Client: The target is a bacterial HicB-family antitoxin, with this sequence: MNRIYPAIFTKEETGKYAVEFPDLQGCFTCGDSFDEAMKNASEALGLYLISALEDNEDIPNATNIKEIKCMKNELVTYVVADMENNQDYRNKTVTIPIWLDTIAQKQKINFSSTLREALISKIV

The starting minibinder is: MKPMRRFKTVEEAFEYLKEDVPELSEETVEALKELSAKSPKLRKTFLRQMGIGEALHSNYPAFNVDSMIHFNEIMVPVLKRMAAQ

The two are predicted to dock like this:
């Protein structure tokens, strides 16, 4: 699954930014500055993708940024989804080799976060 | 961050949010309700976005009352484009 989508950042007269994703109808946000708008866009995109996955929706492919036309008050750039948002969690029972478990516990590795990060890496 | 709230109706979404954004215009609210009534797909898309907006507002202080008003103002043009398709 793709985590990177182009977004249109529209700078308004107030200096605020509106953000929309041409491929993802109804995925939009805003910010008081470009930096805030980018942070909000990354998280809105993540929430959108997670919600769509939970609903078993087909997620559109990302449009090539070169195909998106910019107006003079618009900036188009890629946004990487923040998929680390807190969502509802389920317990999973897994087994791992004893030698690996021993070392991981000795090093105080967080099993849940490690599994989540590995799964996210594989689905993107 | 808190889990994204799943609103079931447009009315529920606006009632939940109006305590935080009392300055939302009745014109904007009625336009969004009217557009959302046109199709189940459009209503689902709108409700998802309201959940996203609520999640951002609840978890990020920079997503304040003025940002919520601005957020809702950009929503109407987006829904109009979706309804035209």

Consultant: Every effect on binding described here, like every structure, comes from computation rather than experiment.

Client: What does P3N do? The binder's P3 lies in a loop against target Q87 and D88.

Consultant: Predicted affinity holds steady, so the starting design remains the incumbent. The asparagine hydrogen-bonds to the target backbone at N86 and Q87, while binder K2 pairs with target E43 but nears the like-charged K39. Gains and losses may cancel.

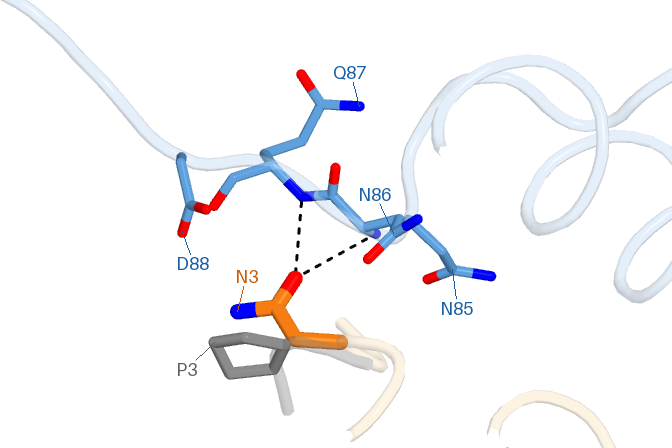
P3N beside target N85, N86, Q87 and D88, with the old side chain gray, the new one orange and target residues blue. Each close-up shows one of several predicted models, with close polar atoms joined by dashes; the text counts only contacts that most of the models share.

Client: And R6L? That loop arginine forms salt bridges with target E54 and D55.

Consultant: Predicted affinity falls, and the mutant has no reliable docked position. Leucine cannot pair with those acids, which may contribute, but there are no dependable contacts to check.

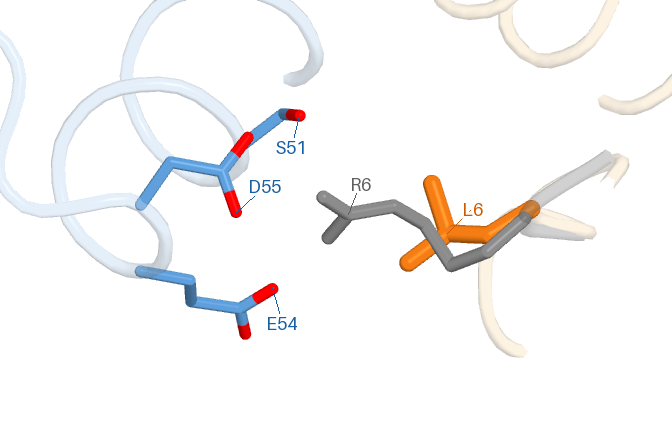
R6L with target S51, E54 and D55.

Client: What about K44A, in helix 3? The lysine makes a salt bridge to target E57.

Consultant: Predicted affinity rises sharply, and this mutant becomes the incumbent. Alanine makes no lasting contact itself. Elsewhere, binder K41 and N59 gain hydrogen bonds to target Q25 and N86, and binder I74 reaches target C30, while M1 and M4 of the binder lose some packing. Perhaps the helix seats better without the lysine, or benefits from alanine's helical preference.

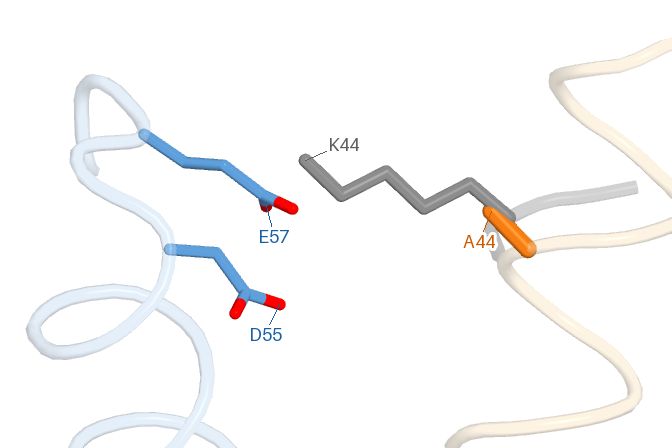
K44A with target D55 and E57.

Client: How does Y60I+F71W fare? Y60 lies against target K39 and E43 and hydrogen-bonds to E43 and N85. F71, in helix 4, rests on target F28, T29 and C30.

Consultant: It brings a steep fall in predicted affinity, and the binder's placement becomes uncertain. Isoleucine gives up the ring and hydroxyl, and tryptophan may be too bulky, but their effects cannot be separated.

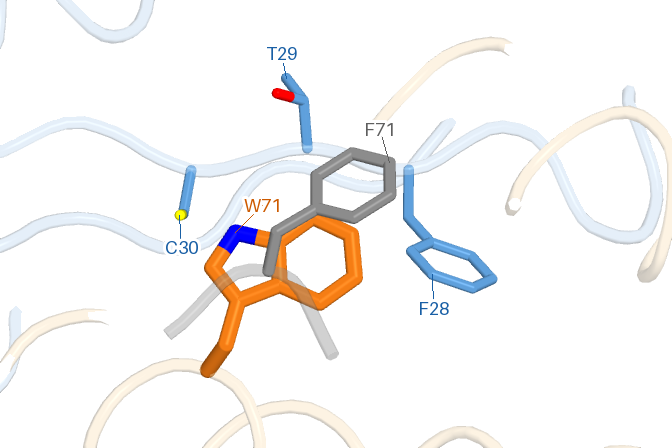
F71W with target F28, T29 and C30.

Client: And K41R+F71L? K41 hydrogen-bonds to target Q25, and F71 covers the stretch from F28 to C30.

Consultant: Predicted affinity falls a long way, with no trustworthy model of the complex. Arginine keeps the charge, whereas leucine loses the aromatic face. I suspect position 71, though either mutation could be responsible.

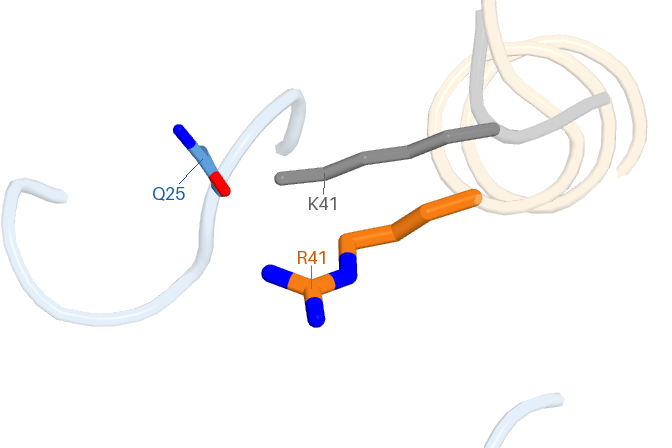
K41R near target Q25, overlaid on the incumbent's pose.

Client: What happens with L56N+Q85D? L56, in helix 3, touches target E43, and the binder's terminal Q85 hydrogen-bonds to target Q25.

Consultant: The fall in predicted affinity is large, and no clear binding arrangement emerges. Asparagine removes a nonpolar surface and aspartate adds negative charge against an acidic target, so both could cost something.

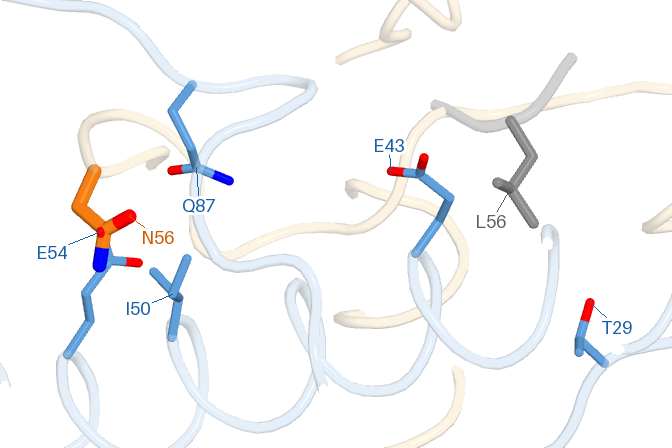
L56N overlaid on the incumbent's pose, with target T29, E43, I50, E54 and Q87.

Client: What about R6M+A62S? R6 pairs with target E54 and D55, while A62, in a loop, only grazes target E36.

Consultant: Predicted affinity is essentially unchanged, and the incumbent stays. Methionine finds no regular partner, and serine hydrogen-bonds to E36. That bond may offset the loss, or the R6 salt bridges may matter less than R6L suggests. Either way, they look replaceable here.

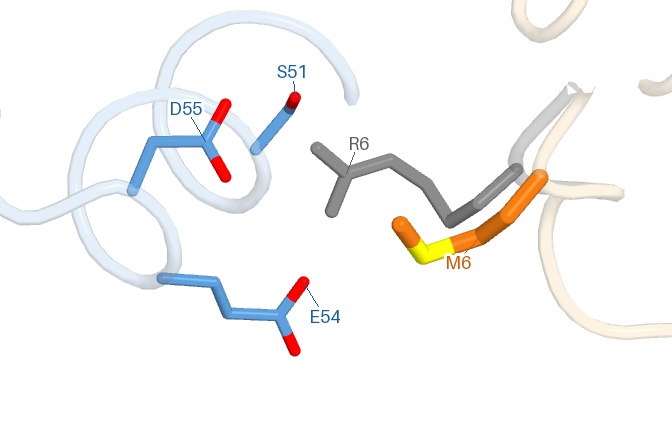
R6M with target S51, E54 and D55.

Client: And F63N? This loop phenylalanine sits against target C30 and N40.

Consultant: Predicted affinity stays level, so the mutation is not kept. Asparagine makes no persistent contact, binder Y60 leaves target E43, and binder N59 loses its bond to target N86. Meanwhile binder L56 gains contact with target N40, A44 and L47, which may compensate.

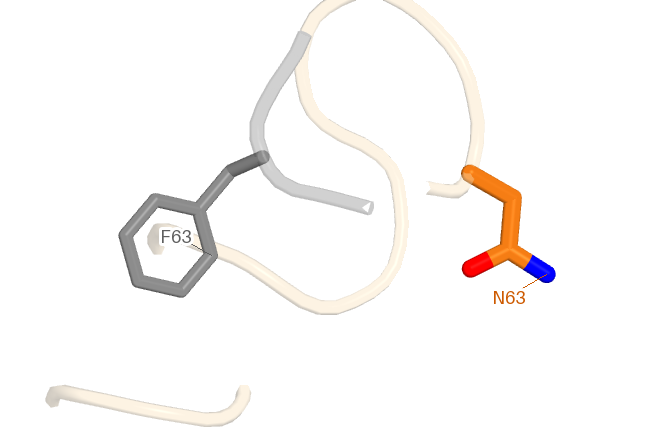
F63N, with the old binder overlaid on the new pose.

Client: What does R48E do? In helix 3, R48 lies along target Y48, S51 and A52, hydrogen-bonds to S51, and forms salt bridges with D55 and E57.

Consultant: Predicted affinity falls heavily, and the mutant cannot be placed with confidence. Glutamate probably repels both acids, and it is too short to reproduce arginine's packing.

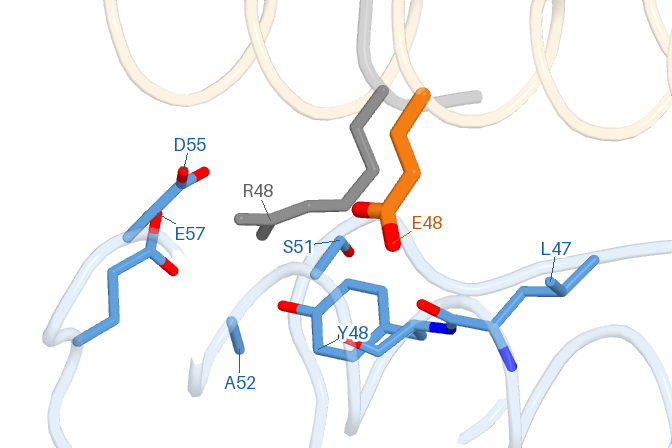
R48E overlaid on the incumbent's pose, with target L47, Y48, S51, A52, D55 and E57.

Client: How about P3I+I74S? P3 touches target Q87 and D88, and I74, in helix 4, contacts target A18, F28 and C30.

Consultant: Together they cause a large fall in predicted affinity and leave the docking unresolved. Position 3 tolerates asparagine, so the likelier cause is a small polar serine uncovering a hydrophobic patch, though I74S is not isolated.

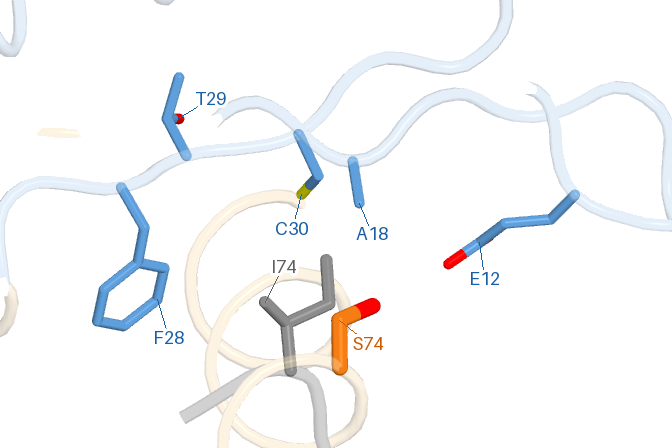
I74S overlaid on the incumbent's pose, with target E12, A18, F28, T29 and C30.

Client: And L56K, at the leucine that touches target E43?

Consultant: Predicted affinity falls steeply, without a dependable pose. A salt bridge to E43 might seem plausible, but the position apparently needs nonpolar bulk more than a complementary charge.

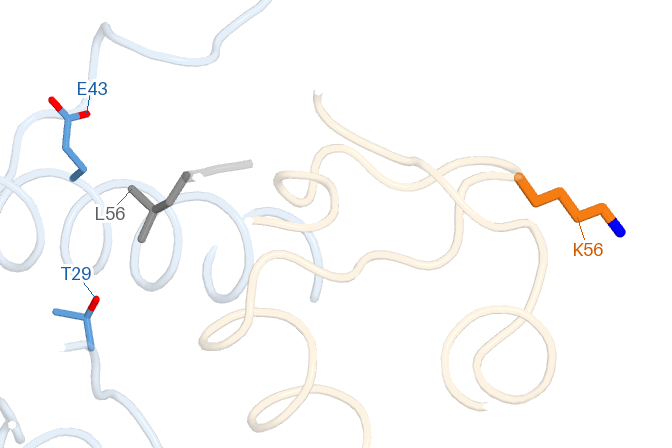
L56K overlaid on the incumbent's pose, with target T29 and E43.

Client: What about I52S+Y60F? I52, in helix 3, nestles against target A44, L47 and Y48. Y60 touches target K39 and E43 and hydrogen-bonds to E43 and N85.

Consultant: Here predicted affinity falls far, and the binding mode is unclear. Serine strips away hydrophobic bulk, while phenylalanine removes only a hydroxyl. Since F63N loses the Y60 bond to E43 at no net cost, I lean toward I52S as the cause.

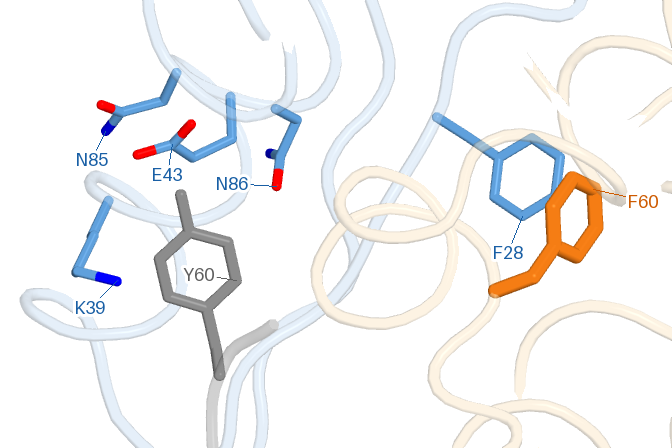
Y60F overlaid on the incumbent's pose, with target F28, K39, E43, N85 and N86.

Client: And I52L alone, facing the same target A44, L47 and Y48?

Consultant: There is a sharp fall in predicted affinity, with no convincing placement. Leucine matches isoleucine in size and hydrophobicity but branches farther from the backbone, so this site probably selects for shape.

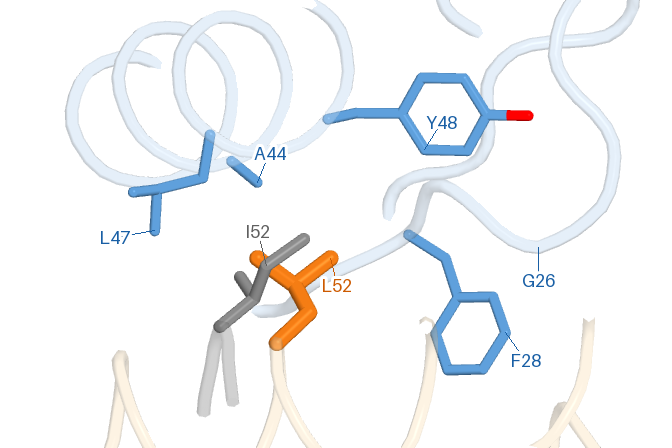
I52L with target G26, F28, A44, L47 and Y48.

Client: What does T45V+V76A do? T45, in helix 3, touches target G26. V76, in helix 4, has no consistent contact with the target.

Consultant: Predicted affinity rises, and both mutations join K44A in the incumbent. V45 still touches G26, and A76 stays clear of the target, so the contacts do not explain the gain. Swapping a hydroxyl for a methyl may suit a snug spot against glycine, and alanine may stabilize helix 4, but neither can be credited alone.

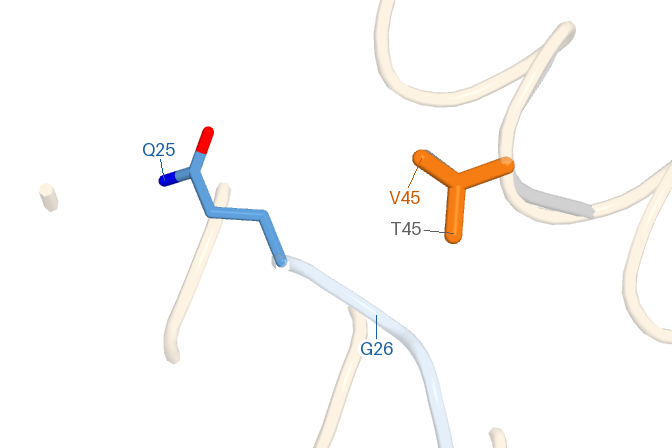
T45V with target Q25 and G26.

Client: How does L56E fare, replacing the leucine beside target E43?

Consultant: Predicted affinity falls greatly, and the model settles on no firm arrangement. Repulsion from E43 may contribute, but lysine also fares badly, so lost hydrophobic packing is the likelier shared cause.

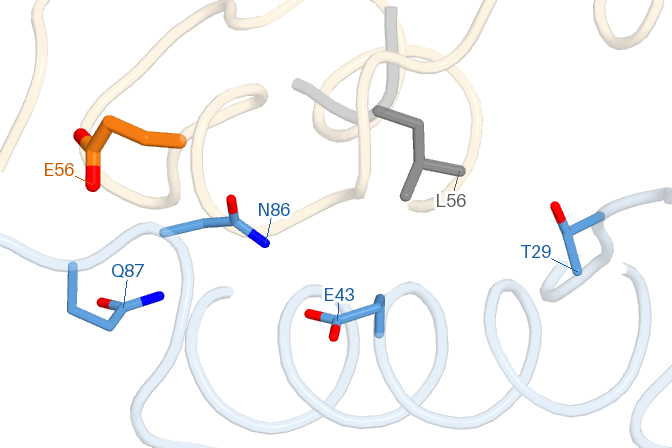
L56E overlaid on the incumbent's pose, with target T29, E43, N86 and Q87.

Client: And L56M+F63H? L56 contacts target E43, and F63 contacts target C30 and N40.

Consultant: Predicted affinity falls, though less than with the polar replacements at 56. Methionine shifts to target N40 and A44, and histidine holds no stable contact. Binder Y60 loses target E43 and its bond to N86, while binder V78 gains target G26. The milder loss fits a nonpolar preference at 56, but either mutation could account for it.

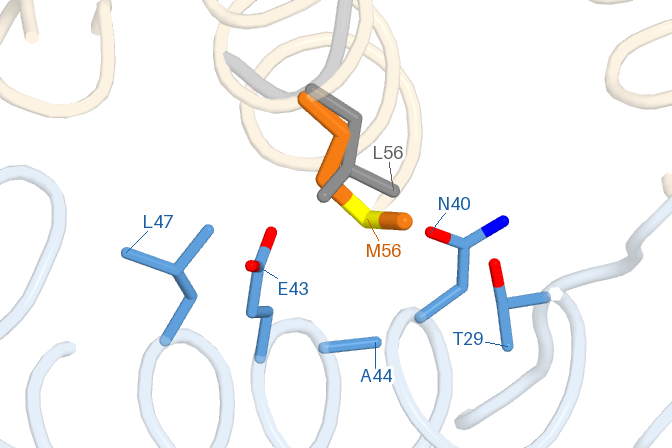
L56M with target T29, N40, E43, A44 and L47.

Client: What about F71M, replacing the ring over target F28, T29 and C30?

Consultant: A large fall in predicted affinity follows. Methionine keeps only F28, and binder I74 and Y60 lose target C30 and N86, respectively. With the tryptophan and leucine mutants, this suggests that phenylalanine's size and flat shape suit this strand surface.

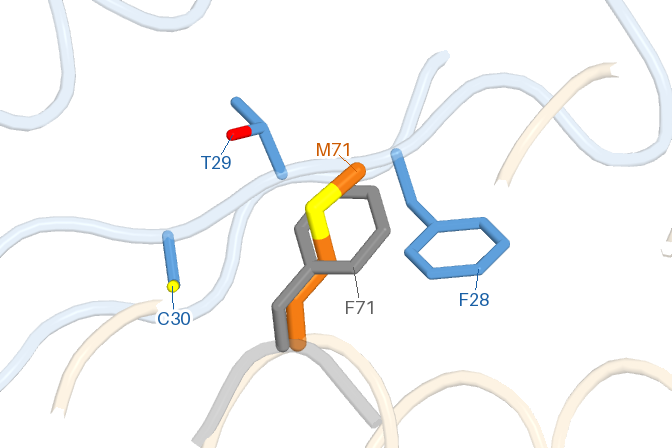
F71M with target F28, T29 and C30.

Client: Which design comes out best overall?

Consultant: K44A+T45V+V76A, with predicted affinity far above the start and a confidently modelled interface. Its sequence is: MKPMRRFKTVEEAFEYLKEDVPELSEETVEALKELSAKSPKLRAVFLRQMGIGEALHSNYPAFNVDSMIHFNEIMAPVLKRMAAQ

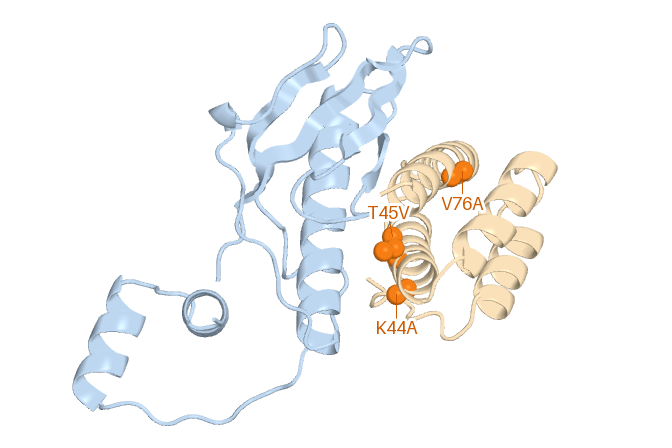
The final complex, with the target pale blue, the binder pale orange and the side chains that differ from the start as orange spheres.

Client: What does this target want from a binder?

Consultant: The predictions favor closely fitted hydrophobic side chains on helices 3 and 4: isoleucine at 52 against target A44, L47 and Y48, leucine at 56 beside target E43, and phenylalanine at 71 over target F28 to C30. Nonpolar bulk at 74 probably helps too, although that evidence comes from a double mutant. They also favor arginine at 48, facing target D55 and E57, alanine over lysine at 44, and V45 together with A76.

Binder positions 3, 6 and 63 look more forgiving, depending on the replacement, and the role of Y60 remains unresolved. The predictions argue against an acid at 48, polar or charged residues at 56, and even conservative-looking swaps at 52 and 71.